Side-chain edits at the interface between a minibinder and EngB

The target is the probable GTP-binding protein EngB from Alphaproteobacteria. The site considered here consists mostly of loops, bordered by short stretches of helix and strand.

The target sequence is: MIKFIGSFETVKSLPRTHFSEYAFIGRSNVGKSSLINAIAGRVIARTSKTPGRTQSLNLFNFYDKLTIMDLPGYGYAKVSKTEIERWMLRLEEYLLNRDQLKLLFILIDSRHELKQSDLEIMNFCDFNAIRYQIVLTKIDKSNKSKITELKSEIFCVPHPAASTEILETSANKQTGIEDIRKIIGIK

The 68-residue minibinder starts as: MSKREIKKELKELIYEYFAKVPFLAENSFPGDQEARRQLKEIRSLLKAGDLEKAEKALKEFKKFVESL

Co-folded model of the target and the binder:
């Protein structure tokens, strides 16, 4: 059974558990909610229709075996340097203090180039021994040339904490969903 | 050591750690929890400006990485 544990505004308010935790992050509109729903096999995370609710930590229990953390999106086009710093500090607090965290999934829209905000998260994880899996989303809306270019951009930067595989996914087509389910230990 | 020098050596040790404990498609990485504990301590000491303790913690992390 999949249960919504809660929506939390601070890292300190998160319940402690002994379950392995898998977190998902990405730029706003990367398709994170759709991907989480595909992994769950039903709608548990809301697709973005509520623009004012961008800062919540949404925690789910999967089968009393693991938890999924739906982290706030980042990388809004008109965000001040101060707001970016505040968001990064909040992410850092989660990543550094959440002992249950096993793997961070960093979602990157396959239709776009690698963004500086993506690199900053990767660098932070690399330098803090936080392992992550890079996931390309919306591959059904992209093409092979763009996907190849994006993978080349990722390969050309250091990412020692990352999985060597870059997962290609489409929530709409259910592509790559089974690979993620295997990684987090459900099926 | 200066704050900058400590950060530089820390970066090099982190890369060495991952060279010895590479990513596996697995749900457990035995050294990662200890690595994070030590990194958290070093960063906390750097933030507090206690460079003497930060250097000692860095040497402890170096020993940990070398033991792998």
């Amino acid at each position: 059974m999949i249960k919504f544990i809660g929506s939390f505004e601070t890292v300190k308010s998160l319940p402690r558990t002994h379950f392995s935790e898998y977190a998902f992050i990405g730029r706003s509109n990367v398709g994170k909610s759709s991907l989480i729903n595909a992994i769950a096999g039903r709608v548990i995370a809301r697709t973005s229709k509520t623009p004012g609710r961008t800062q919540s930590l949404n925690l789910f229990n999967f089968y009393d075996k693991l938890t999924i953390m739906d982290l706030p999106g980042y990388g809004y086009a008109k965000v001040s340097k101060t707001e970016i710093e505040r968001w990064m500090l909040r992410l850092e607090e989660y990543l550094l203090n959440r002992d249950q965290l096993k793997l961070l999934f960093i979602l990157i829209d396959s239709r776009h180039e690698l963004k500086q905000s993506d690199l900053e998260i990767m660098n932070f994880c690399d330098f803090n021994a936080i392992r992550y899996q890079i996931v390309l989303t919306k591959i059904d809306k992209s093409n092979k040339s763009k996907i190849t270019e994006l993978k080349s951009e990722i390969f050309c930067v250091p990412h020692p904490a990352a999985s060597t595989e870059i997962l290609e996914t489409s929530a709409n087509k259910q592509t790559g969903i089974e690979d993620i389910r295997k990684i987090i230990g459900i099926k | 050591m200066s704050k900058r020098e400590i950060k530089k050596e820390l970066k090099e040790l982190i890369y060495e750690y991952f060279a010895k404990v590479p990513f596996l498609a697995e749900n457990s990485f035995p050294g990662d929890q200890e690595a994070r504990r030590q990194l958290k301590e070093i960063r906390s000491l750097l933030k507090a400006g206690d460079l003497e303790k930060a250097e000692k913690a860095l040497k402890e992390f170096k020993k940990f990485v070398e033991s792998l």

All structures and changes in binding described here are computational predictions, and none has been measured. Each mutant is made from the best design so far and compared with it.

The first mutant carries Val21Leu, in a binder loop where valine forms a backbone hydrogen bond to target Arg131. Predicted binding is on par with that of the starting design, and the edit is not kept. Leucine makes the same bond, which probably depends little on the side chain.

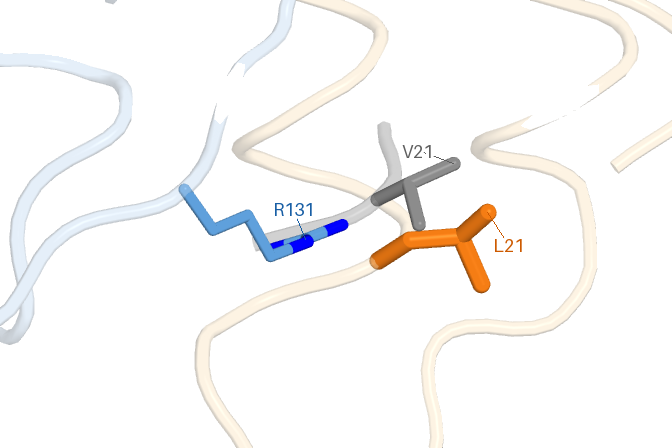
Val21Leu beside target Arg131, with the old side chain gray, the new one orange and target residues blue. Only one of the repeated predictions is pictured each time, with dashes for its possible hydrogen bonds; some don't hold up in repeat predictions, and the text doesn't count them.

Lys11Arg alters a residue of the binder's first helix that rests against target Phe127. It probably leaves the binder holding the target just as tightly, and lysine stays. Arginine also lies against the ring, as might be expected of another long, positively charged side chain.

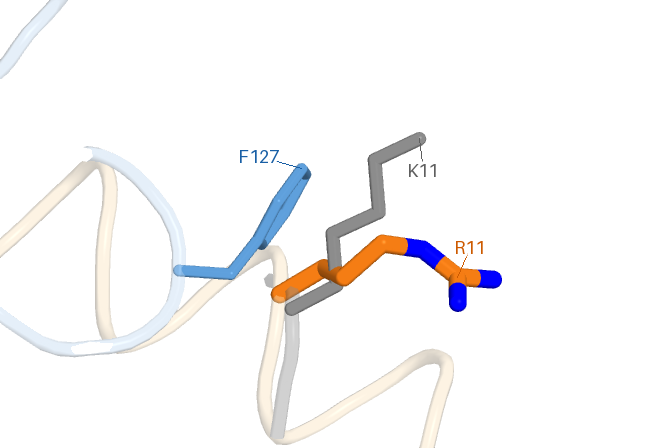
Lys11Arg beside target Phe127.

Val21Tyr and Arg36Ser together change the loop valine and a second-helix arginine that touches target Ala129 and hydrogen-bonds to its backbone. Against the best design so far, this mutant loses on predicted affinity and is dropped. It cannot be placed reliably on the target. Serine may be too short to reach Ala129, but the bulky tyrosine could also be responsible.

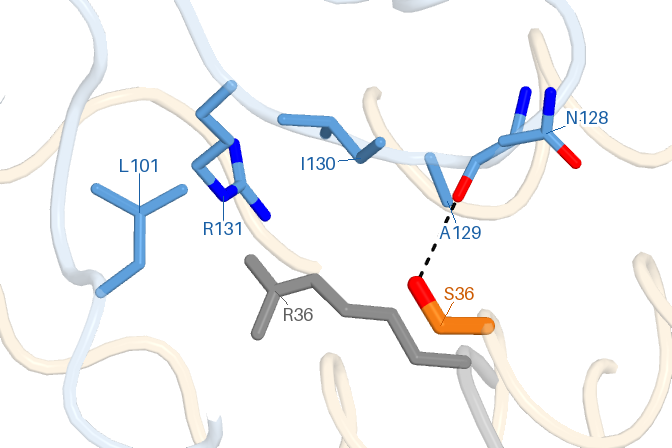
Arg36Ser with target Leu101 and Asn128 through Arg131.

Arg43His replaces a second-helix arginine that touches target Leu96 and Asn128 and hydrogen-bonds to the latter. Modelled binding improves, and this mutant becomes the best design so far. Histidine still bonds to Asn128, but gives up Leu96 to lie against target Phe127 and bond to its backbone. Elsewhere, binder Asp32 loses its packing with target Arg131 while keeping their salt bridge. The compact polar ring may suit this helix end better than a long, flexible arginine.

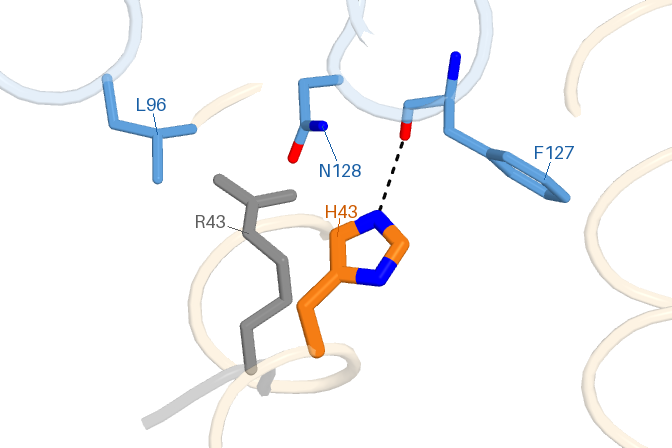
Arg43His with target Leu96, Phe127 and Asn128.

Glu16Lys and Lys59Glu reverse charges in the binder's first and third helices, at positions without lasting target contact. Computed binding matches that of the best design so far, and neither edit is retained. The new residues also stay clear of the target, which probably explains the tie, although target Arg131 now packs with binder Asp32 instead of binder Phe23.

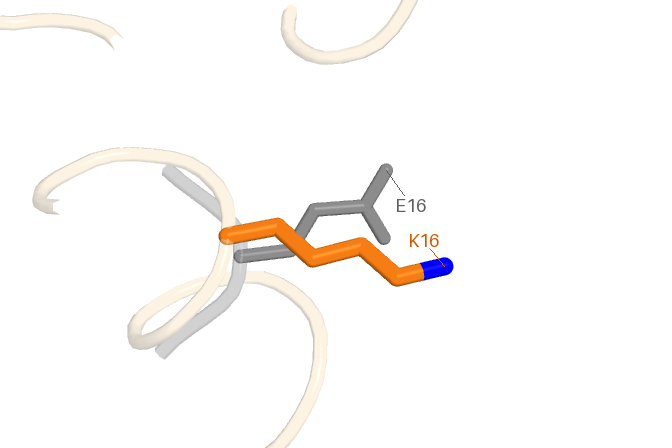
Glu16Lys, with no target residue near enough to draw.

Phe18Val removes a first-helix ring that sits among target Ala129, Arg131, Pro160 and Ala161. The binder is predicted to hold the target far less tightly, and the edit is discarded. No dependable bound arrangement emerges, but a small branched side chain plausibly cannot span the two target loops as the ring does.

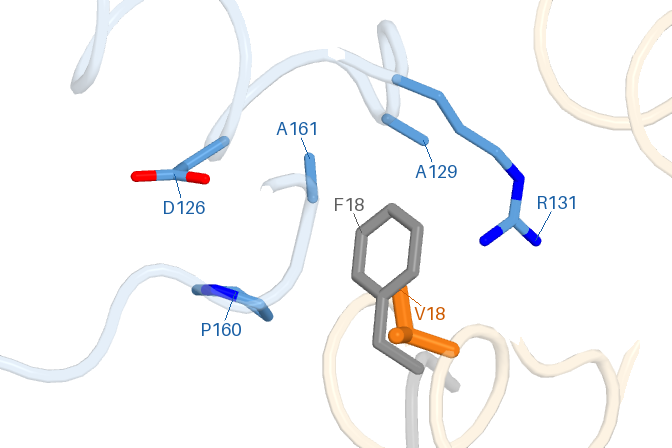
Phe18Val with target Asp126, Ala129, Arg131, Pro160 and Ala161.

Tyr15Ile changes a first-helix residue that leans on target Pro160. The mutant ties on predicted affinity, so tyrosine remains. Isoleucine keeps the proline contact, and binder Lys40 gains a hydrogen bond to the backbone of target Leu96. A nonpolar surface seems sufficient here, with or without a ring.

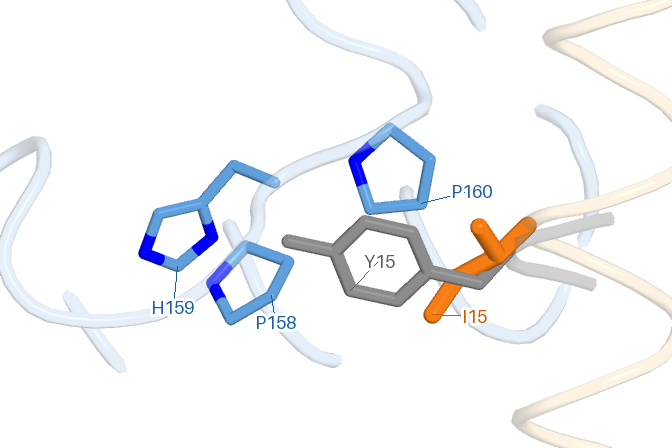
Tyr15Ile with target Pro158, His159 and Pro160.

Leu39Phe enlarges a second-helix residue lying against target Asn128 and Ala129. Modelled binding deteriorates sharply, and leucine is kept. The ring additionally reaches target Phe127, but the binder shifts. Its Phe29 and Asp32 gain packing with target Lys102 and Arg131, while its Ile14 leaves Phe127, its Phe23 leaves target Ser163, and its Arg36 loses the bond to Ala129. The extra bulk appears to lever the binder out of position.

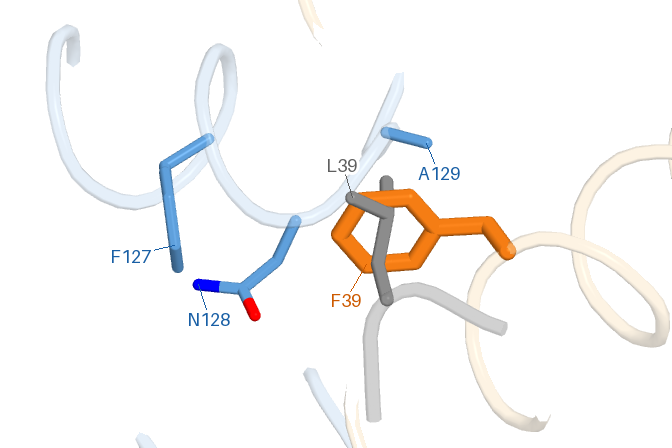
Leu39Phe with target Phe127, Asn128 and Ala129.

The next mutant combines Phe23Leu and Asp32Pro. The loop phenylalanine touches target Leu103, Arg131, Ala162 and Ser163, and the aspartate forms the salt bridge to Arg131. Predicted binding is far worse than that of the best design so far, and both edits are dropped. The new contacts are uncertain. Losing the ring, losing the charge and putting proline in the second helix could each contribute.

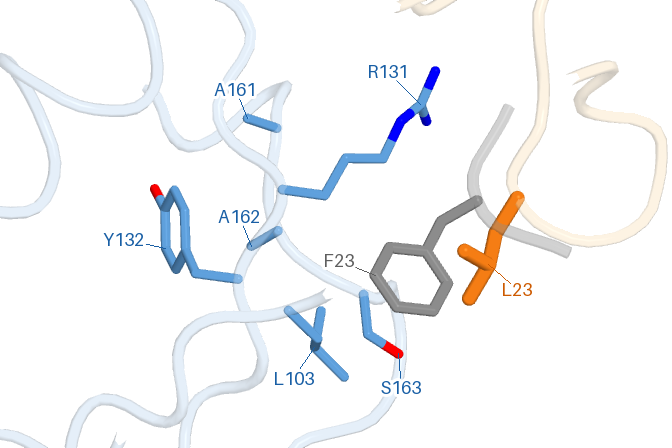
Phe23Leu, with the mutant laid onto the earlier design's pose, near target Leu103, Arg131, Ala162 and Ser163.

Phe18Ile puts an aliphatic side chain in place of the ring between target Ala129, Arg131, Pro160 and Ala161. It is expected to leave the binder attached far less tightly and is not kept. Isoleucine reaches only Pro160 and Ala161, and binder Phe23 loses target Ser163. Hydrophobicity alone seems insufficient without the ring's reach and flat shape.

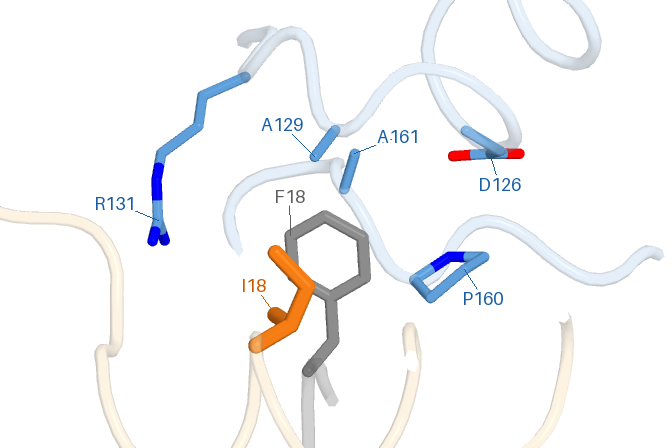
Phe18Ile with target Asp126, Ala129, Arg131, Pro160 and Ala161.

Ile14Gln and Phe18Tyr add polar groups to the binder's first helix, where isoleucine touches target Phe127 and phenylalanine bridges the two loops. This mutant loses heavily on computed affinity and is set aside. Both new residues keep the old contacts, and tyrosine adds hydrogen bonds to the backbone of target Asp126 and Ala129, while binder Leu39 loses Ala129. The new bonds may not repay the cost of burying polar groups, though neither edit can be blamed alone.

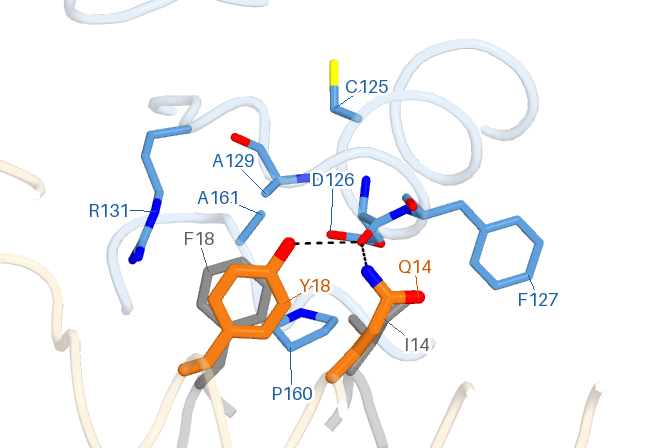
Phe18Tyr and Ile14Gln with target residues including Asp126, Phe127, Ala129 and Pro160.

Phe18Gln exchanges the same loop-bridging ring for a flexible amide. Relative to the best design so far, predicted binding falls steeply, so phenylalanine stays. The mutant has no well-defined position on the target, but the result fits a preference for a large, flat, nonpolar group.

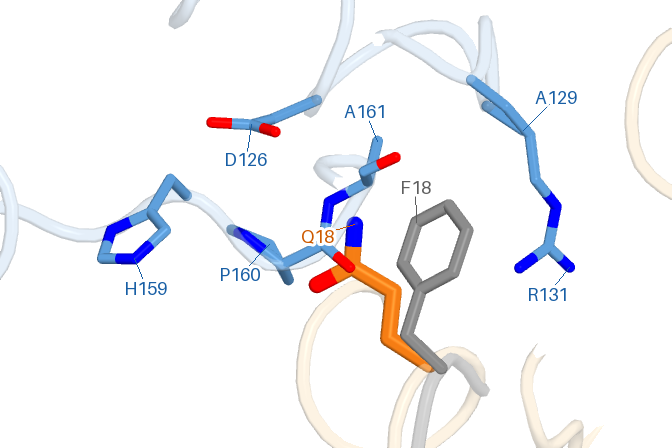
Phe18Gln, with the mutant laid onto the earlier design's pose, near target Ala129, Arg131, Pro160 and Ala161.

Phe23Leu now appears alone, replacing the ring that meets target Leu103, Arg131, Ala162 and Ser163. Computed binding is worse than that of the best design so far, and the edit is dropped. Leucine makes no persistent contact with the target, probably because it is too small to cover this patch.

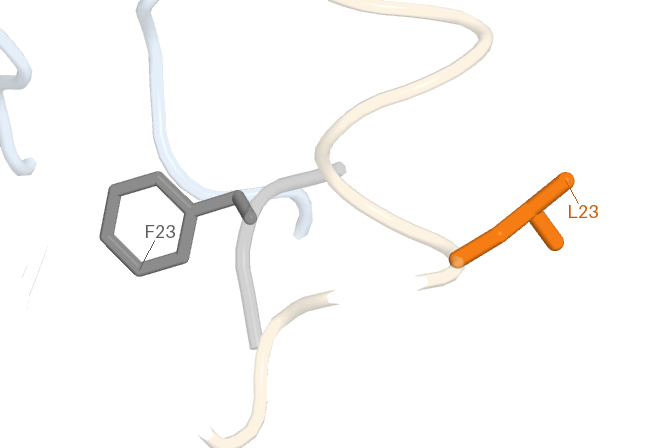
Phe23Leu, with the old binder laid onto the new pose and no target residue near enough to draw.

Leu39Lys introduces a charge where leucine meets target Asn128 and Ala129. The binder is predicted to grip the target far less tightly, and leucine remains. Lysine touches target Phe127 and Asn128 and hydrogen-bonds to the latter, but leaves Ala129. Binder His43 loses its bond to the Phe127 backbone, while binder Asp32 regains packing with target Arg131. Like phenylalanine here, the longer side chain seems to disturb neighbouring bonds to the target backbone.

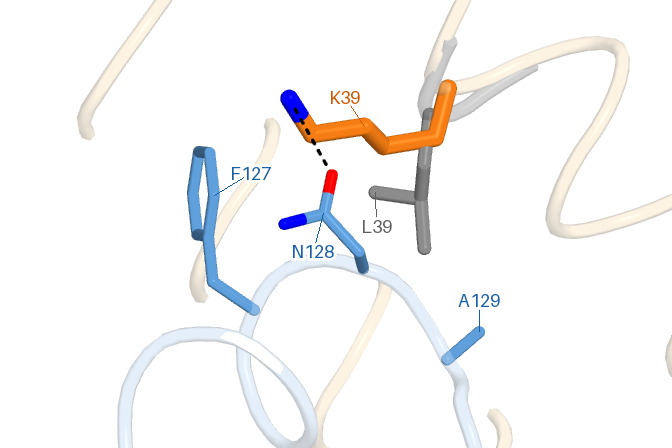
Leu39Lys with target Phe127, Asn128 and Ala129.

Lys11Glu and Gly31His change the lysine resting on target Phe127 and a second-helix glycine with no lasting target contact. The mutant wins on predicted affinity by a wide margin, and both edits are carried forward. Glutamate still touches Phe127 and histidine makes no stable contact, but binder Leu24 now reaches target Lys102, and binder Phe29 reaches target Gln100 and Leu101. Contacts at the edited positions do not explain the gain. Replacing glycine may steady the helix, or the charge reversal may help, but the effects cannot be separated.

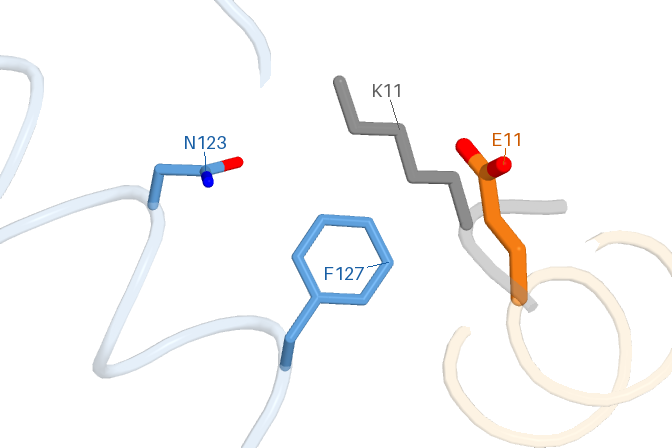
Lys11Glu with target Asn123 and Phe127.

Phe23Arg and Phe29Met replace two binder rings, the first against target Leu103, Arg131, Tyr132, Ala162 and Ser163, the second against target Gln100, Leu101 and Lys102. Modelled binding deteriorates greatly, and neither edit is kept. Methionine preserves its position's contacts, whereas arginine trades its packing for hydrogen bonds to the backbone of target Pro160 and Ala162. That lost packing is a plausible cause, in line with Phe23Leu, though methionine may contribute.

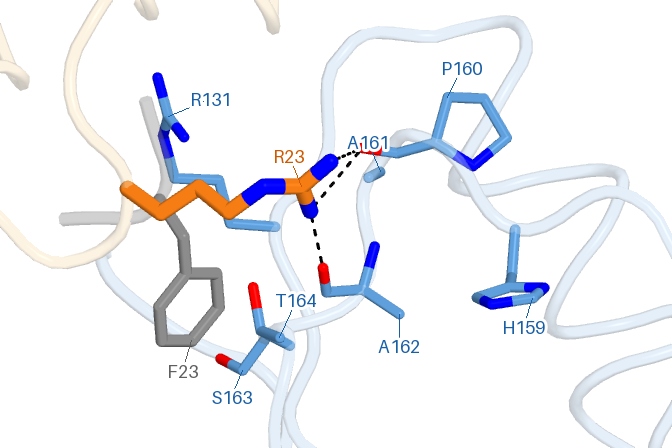
Phe23Arg with target Arg131 and His159 through Thr164.

The best design overall carries Lys11Glu, Gly31His and Arg43His, and is predicted to bind far better than the starting design. Its sequence is: MSKREIKKELEELIYEYFAKVPFLAENSFPHDQEARRQLKEIHSLLKAGDLEKAEKALKEFKKFVESL

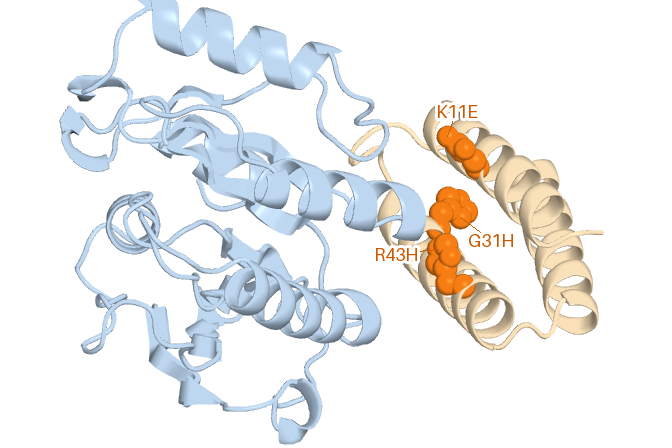
The final complex, with the target pale blue, the binder pale orange and side chains that differ from the start as orange spheres.

The predictions favor a binder with phenylalanine at positions 18 and 23, covering target Arg131 and the loop from Pro160 to Ser163. They also favor leucine at 39 against target Asn128 and Ala129, histidine at 43 bonded to the backbone of target Phe127, and Glu11 and His31 as a pair. Supporting contacts, not tested singly, join binder Ile14 to target Phe127, binder Phe29 to the target loop around Leu101, binder Asp32 to target Arg131 by a salt bridge, and binder Arg36 to the target backbone. Binder positions 15 and 21 tolerate isoleucine and leucine, respectively. The predictions argue against smaller or more polar replacements for the rings at 18 and 23, and against added bulk or charge at 39, even where the new side chain offers extra hydrogen bonds.